# Shaping a minibinder against an RloB domain-containing protein

The target was an RloB domain-containing protein from Bacteroidales.

Target sequence: MGRQIRKSKGKTMKPNFFVFCEGESEVAYISHLRSQYRAPIQIIPRKSDSNISVRYIENCKREYVATQNDKTFLMFDLDVNGMLEHLQSIPDVVLLVSNPCIELWYLLHFEECHAELTQNACIKKLKRHLEHYTKGTLALNEKQQLSEKTSKATARAKVLKTYNNPSTTIYKMIELLESS

Starting binder: RLREYGFTPEELAQLERVLRAFWRASPYQRRRYPKPDEAILEALFEEMSRDDETLRELRERAARRRRQ

Modelled complex:
Amino acid sequence: MGRQIRKSKGKTMKPNFFVFCEGESEVAYISHLRSQYRAPIQIIPRKSDSNISVRYIENCKREYVATQNDKTFLMFDLDVNGMLEHLQSIPDVVLLVSNPCIELWYLLHFEECHAELTQNACIKKLKRHLEHYTKGTLALNEKQQLSEKTSKATARAKVLKTYNNPSTTIYKMIELLESS
Amino acid sequence: RLREYGFTPEELAQLERVLRAFWRASPYQRRRYPKPDEAILEALFEEMSRDDETLRELRERAARRRRQ
């Protein structure tokens, strides 16, 4: 049997779940999810001077064998400088975005959050639960706590007005991974 | 068994708690392993330490300890 068919009689080829990450924090989190769920996630870290675009996404995907069930995700913080409008202009992607930052998604694992807040305020509140939290990394005990509390985080995220401060759509990746 | 890898008692306790949390959070793992005993926790660790840098570092630290 040919290698190009991936040899799996009675099995489909595993899809590629491409996750384009804005920074190190996003890479750390999606790496954790990939490992925990054994998911077919291809992590695409940000290149230093690149802007996310249809062309950039297509160029990155050229390195992979396409399947019918591939999905593309953009994991970004929403700042107010036109980022949301730019991301929304990209077709055929799922937005995994957090306003003001990914640490809001982490914070929702521990508490509700309804009032507008800055990135610094969000991180300060997070450190009340994860005392040693450092942006860009996730320690083993932090991964454990996020894993234990993901259902509550998802419920809290779903009641927030999408794209507003505060909000996150990262729960959409959780829902995909849990339905598999 | 995980207790043979060279972990300290504190590392082993943490690792087992973490592995159970990861198993509980993953429908895929729960379908494969309905009840994670010590042998299953070892299998999970072997799989995940290939991909998770934190688990890989913990494994390497324990292995260095055993060689001494």

All structures and effects on binding described here were computed, and none was tested experimentally.

## Helix 1 and the contacts around target Arg38

The first candidate combined Val18Ile, Ala21Tyr and Met48Leu, and was computed to be strongly unfavorable. In the starting binder, helix 1 rested Val18 on target Leu140 and Gln144 and Ala21 on target Glu148, while Met48 in helix 3 met target Ser35. Extra bulk may have crowded helix 1, but no reliable binding pose emerged to show it.

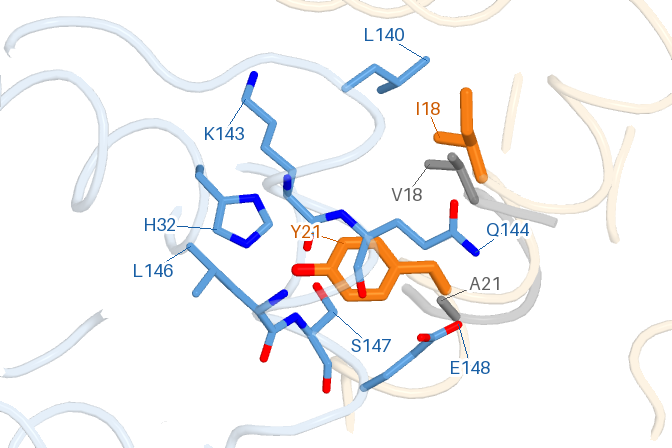
Binder Ala21Tyr and Val18Ile are overlaid on the earlier pose near target Leu140, Gln144 and Glu148, with old side chains gray, new ones orange and target residues blue. Only one of the repeated predictions is pictured each time, with dashes for its possible hydrogen bonds; the text counts only contacts that most of the models share.

Gln14Ser, Gln29Val and Asp51Val together were also computed to be highly unfavorable. Binder Gln14 had leaned on target Leu140, Gln29 had grazed target Gln36 and Arg38, and Asp51 had formed a salt bridge with that arginine. Valine cannot pair with a charge, a plausible cost, although the new pose was uncertain.

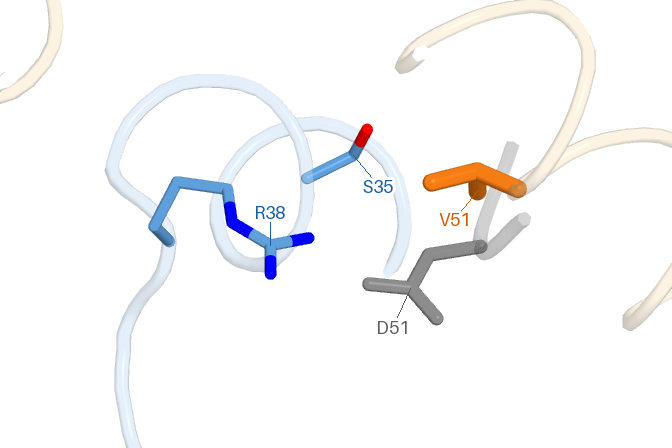
Binder Asp51Val is superimposed on the earlier pose beside target Ser35 and Arg38.

For Arg17His, Pro27Lys and Arg31Thr, the computed effect was unfavorable. Binder Arg17 had only brushed target Gln144, but in helix 2, Pro27 had sat against target Tyr37 and Glu178, and Arg31 had hydrogen-bonded to the target backbone at Ser180. Flexible lysine and short threonine might serve those sites poorly; the candidate could not be placed with confidence.

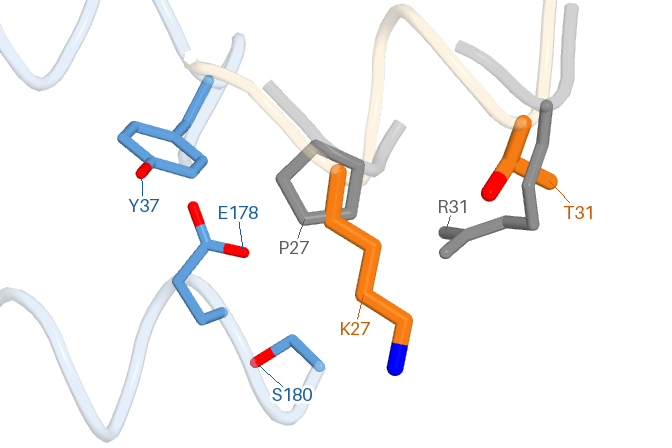
Binder Pro27Lys and Arg31Thr appear with target Tyr37, Glu178 and Ser180.

## Helix 4 and the patch around target Ser147

Ala62Val alone was computed to be very unfavorable. This helix 4 alanine had no lasting contact with the target, and the candidate lacked a dependable pose, so contacts offered no explanation. Valine's lower helix propensity might have mattered.

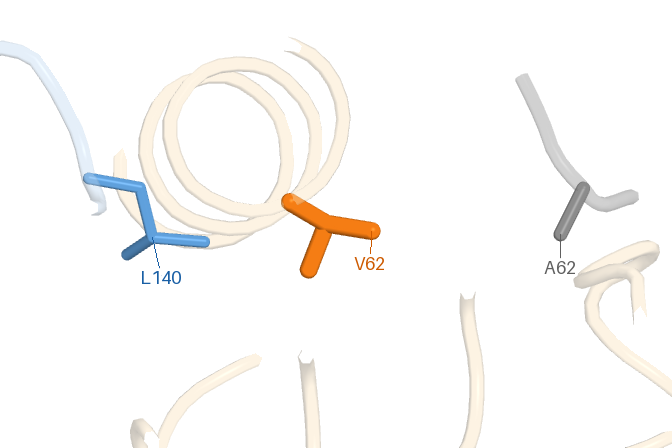
Binder Ala62Val is laid onto the earlier pose, with target Leu140 drawn.

Next came Phe22Leu, Glu47Tyr and Asp51Leu, computed to be strongly unfavorable. Binder Phe22 had nestled among target His32, Gln36, Lys143 and Ser147, while target Arg38 had engaged the binder's Glu47 backbone and Asp51 carboxylate. No convincing pose remained. Losing the broad aromatic ring, the acidic groups or both could account for that.

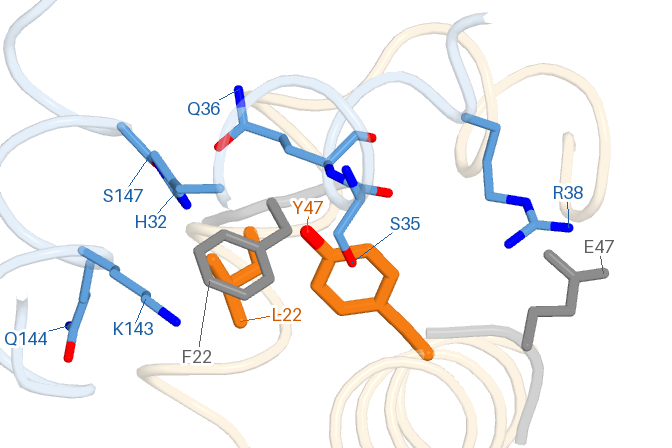
Binder Phe22Leu and Glu47Tyr are overlaid on the earlier pose among target His32, Gln36, Arg38, Lys143 and Ser147.

The single replacement Ala21Leu was computed to be strongly favorable, and it displaced the starting binder as the current lead. Where alanine had reached only target Glu148, leucine also covered Gln144 and Ser147, probably burying the carbon portions of these polar side chains. Elsewhere, binder Thr54 gained a hydrogen bond to the backbone of target Leu138, while binder Ala25 and Glu47 lost their backbone hydrogen bonds and Met48 left target Ser35.

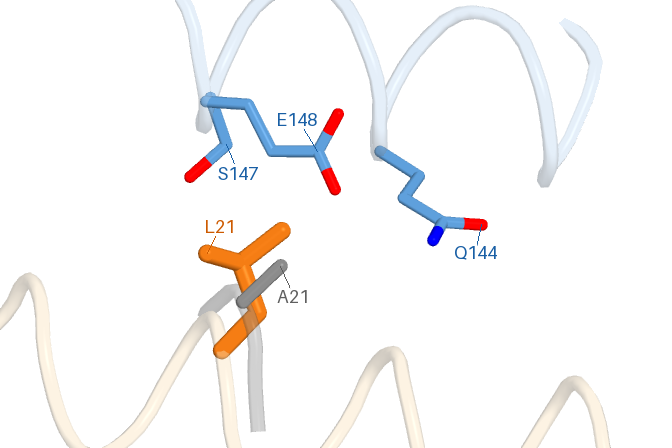
Binder Ala21Leu is shown with target Gln144, Ser147 and Glu148.

## Binder positions 21, 29 and 54

Glu4Asp, Leu21Ala and Thr54Asp, introduced into that lead, were computed to be highly unfavorable. Binder Glu4 lay in a loop without steady target contact. The other replacements removed the leucine's reach and a threonine that had touched target Ala139 and Leu140 while hydrogen-bonding to target Leu138 and Lys143. Without a trustworthy pose, any new contacts were unknown.

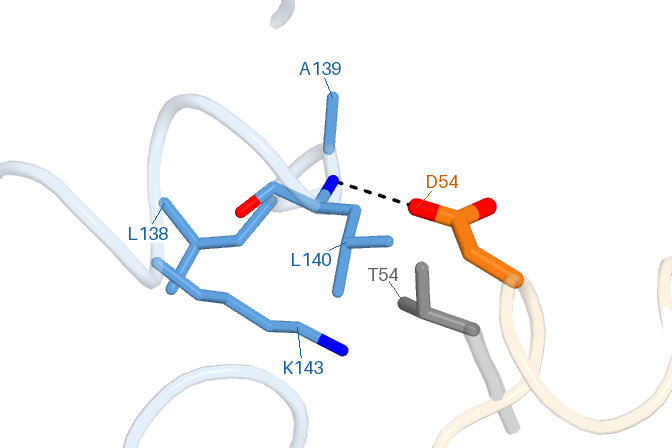
Binder Thr54Asp is shown beside target Leu138, Ala139, Leu140 and Lys143.

A candidate carrying Ala13Arg, Ile40Gln and Thr54Glu was likewise computed to be very unfavorable, and its placement was unresolved. Of the original binder residues, only Thr54 had consistently engaged the target. Losing its compact fit could have hurt, as could exchanging hydrophobic Ile40 for a polar residue in helix 3.

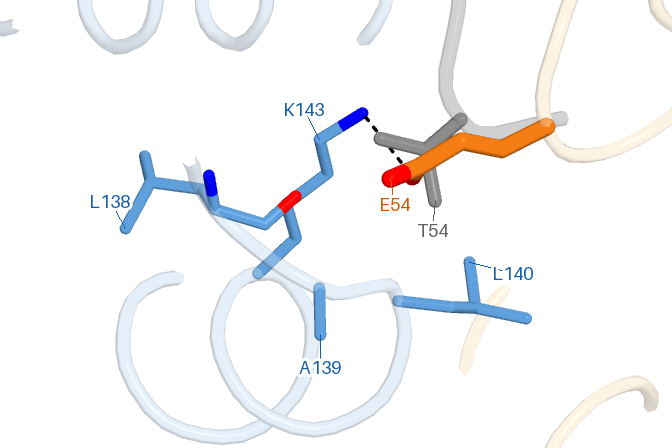
Binder Thr54Glu appears against target Leu138, Ala139, Leu140 and Lys143.

The combination of Glu4Asp, Leu21Ala and Gln29Leu was computed to be favorable, and all three were carried into the current lead. Binder Asp4 stayed off the interface, Ala21 made a backbone hydrogen bond to target Ser147, and Leu29 merely skimmed target Gln36 and Arg38, whereas glutamine had rested on that arginine. Binder Thr54 lost its bond to target Leu138, but Gln14 reached target Asn141, and new hydrogen bonds joined binder Ser26 to the target Gln36 backbone and binder Asp52 to target Ser35. This suggested that the binder had settled differently.

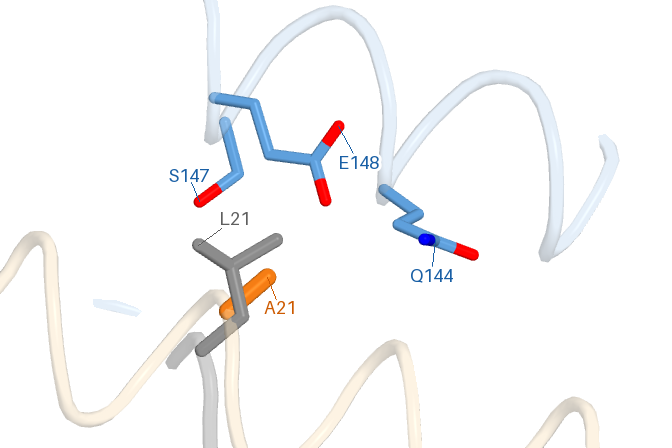
Binder Leu21Ala is drawn with target Gln144, Ser147 and Glu148.

On its own, Thr54Asp was computed to be roughly neutral, so the current lead kept threonine. Aspartate traded contact with target Leu140 and a hydrogen bond to target Lys143 for a salt bridge to that lysine, apparently an even exchange amid other small shifts. This candidate differed from the earlier Glu4Asp, Leu21Ala and Thr54Asp combination only by Gln29Leu, yet fared far better. That pointed to a benefit from binder Leu29, here lying against target Arg38, at least in this background.

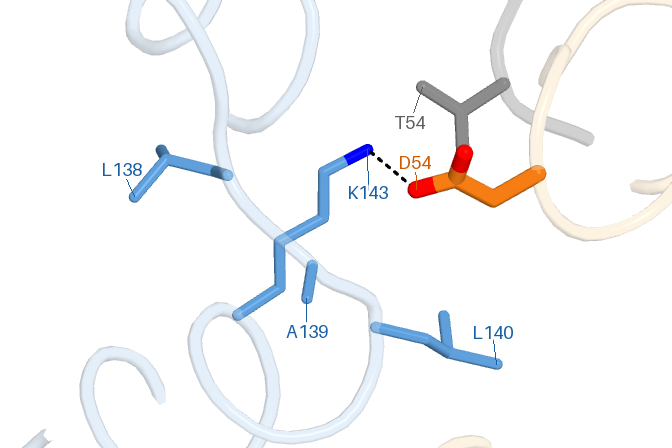
Binder Thr54Asp is viewed alongside target Leu138, Ala139, Leu140 and Lys143.

With Glu16Tyr, Leu44Met and Thr54Glu, the computed result was unfavorable. Binder positions 16 and 44 had no persistent target contact before or after, while Glu54 stayed on target Leu140 and formed a salt bridge with target Lys143. Binder Gln14 slipped off that leucine, and Ala21 exchanged its bond to target Ser147 for contact with target Gln144. The new charge pair evidently did not offset the costs, whichever replacement caused them.

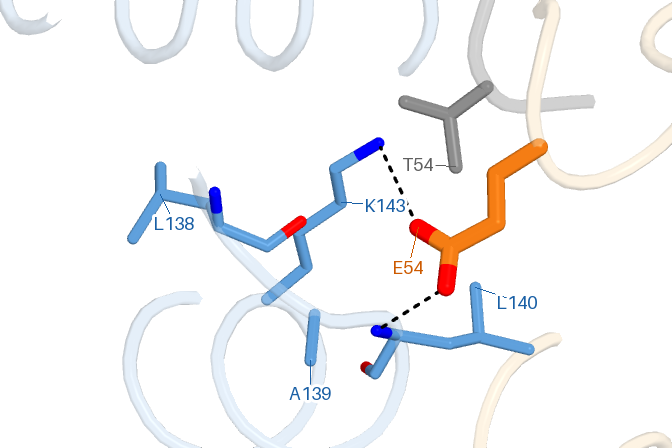
Binder Thr54Glu is pictured near target Leu138, Ala139, Leu140 and Lys143.

## The binder's aspartate pair and aromatic contacts

Arg17Asn, Asp51Glu and Asp52Thr were computed to be strongly unfavorable together. Binder Arg17 was peripheral, but Asp51 had paired with target Arg38 and made a backbone hydrogen bond to target Arg34, while Asp52, in the following loop, had linked target Ser35 and Lys143. Lengthening one acid and removing the other may have disrupted this network, though the modeled pose was too doubtful to tell.

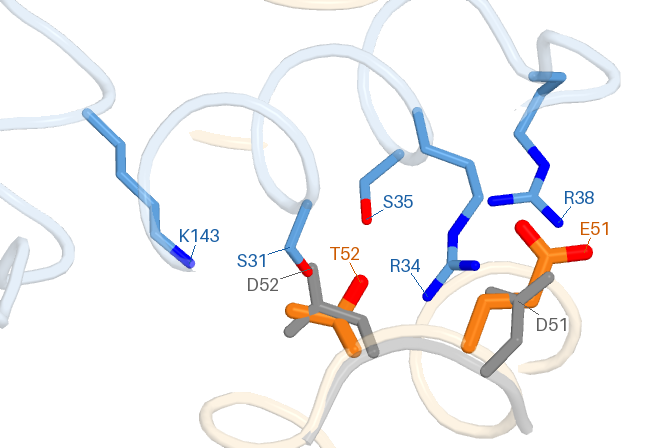
Binder Asp51Glu and Asp52Thr are superimposed on the earlier pose near target Arg34, Ser35, Arg38 and Lys143.

Phe22Thr, Tyr28Phe and Asp52Ser gave another candidate computed to be highly unfavorable, with no reliable placement. Small threonine probably could not fill the site of binder Phe22, and serine lacked the charge to pair with target Lys143. Binder Tyr28, which had lain against target Arg38, lost only its hydroxyl, but the three effects could not be separated.

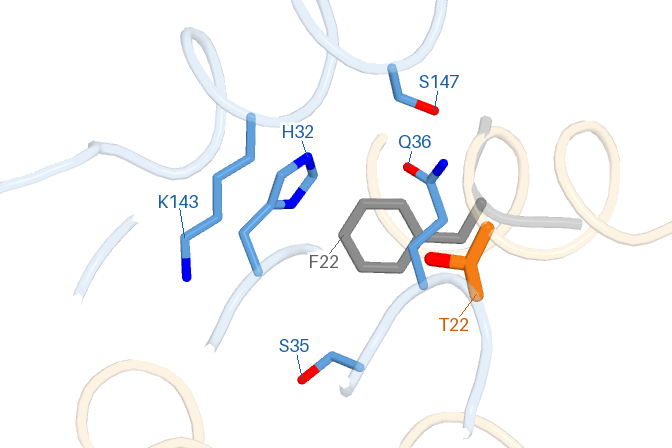
Binder Phe22Thr is laid onto the earlier pose among target His32, Gln36, Lys143 and Ser147.

## The binder's amino terminus and helix 1

Arg1Met by itself was computed to be unfavorable. Neither residue held a target contact at this end of the binder, leaving no direct explanation. Farther away, binder Gln14, Ala21 and Met48 lost interactions while Leu29 and Leu55 gained some.

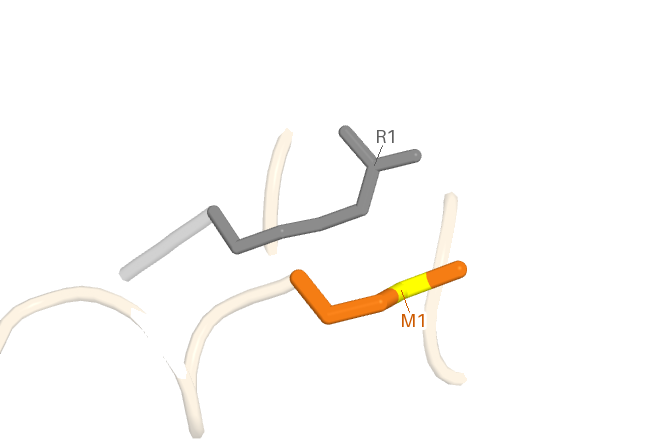
Binder Arg1Met is shown with no target residue close enough to draw.

Arg1Met combined with Glu16Arg and Val18Ala was computed to be favorable, and all three entered the current lead. Binder positions 1 and 16 still made no steady contact. Val18 had by now been resting on target Lys143 and Gln144, whereas Ala18 met target Leu140. Binder Phe22 also reached that leucine, and Ala21 settled against target Gln144 and Glu148, although Ala21 and Asp52 lost hydrogen bonds and Met48 left target Arg38. The smaller side chain may have let helix 1 sit more snugly. Since Arg1Met alone had been unfavorable, the gain probably involved Val18Ala, Glu16Arg or both.

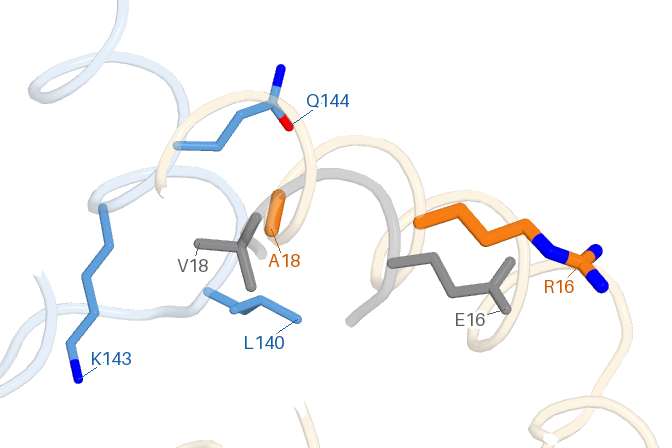
Binder Val18Ala and Glu16Arg appear with target Leu140, Lys143 and Gln144.

## The interface as a whole

That candidate was the best overall, computed to be far more favorable than the start. It carried Arg1Met, Glu4Asp, Glu16Arg, Val18Ala and Gln29Leu, with position 21 back at alanine.

Final binder: MLRDYGFTPEELAQLRRALRAFWRASPYLRRRYPKPDEAILEALFEEMSRDDETLRELRERAARRRRQ

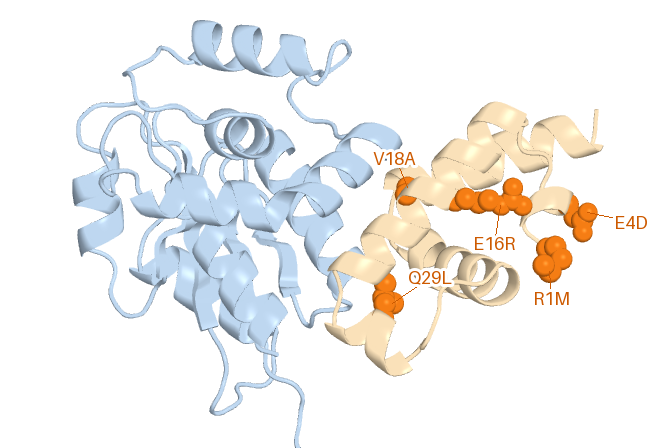
The final complex shows the target in pale blue and the binder in pale orange, with side chains that differ from the start as orange spheres.

The predictions favored a binder that set aromatic Phe22 among target His32, Gln36, Leu140, Lys143 and Ser147, and gathered Gln14, a small residue at 18, Thr54 and Leu55 around target Leu140. Binder position 21 was context-dependent: leucine helped the starting design, while alanine served alongside Asp4 and Leu29. Binder Ser26 and Pro27 covered target Tyr37, and Tyr28 and Leu29 offered nonpolar surface to target Arg38.

They also favored acids facing the target's basic residues, with binder Glu47 and Asp51 at target Arg38 and binder Asp52 at target Lys143; another acid at binder position 54 brought no evident gain. The binder changes to avoid, by these estimates, were Ala62Val and Arg1Met alone and, less certainly because they came in combinations, shrinking Phe22, altering Asp51 or Asp52, replacing Pro27 and Arg31, and enlarging positions 18 and 21 together.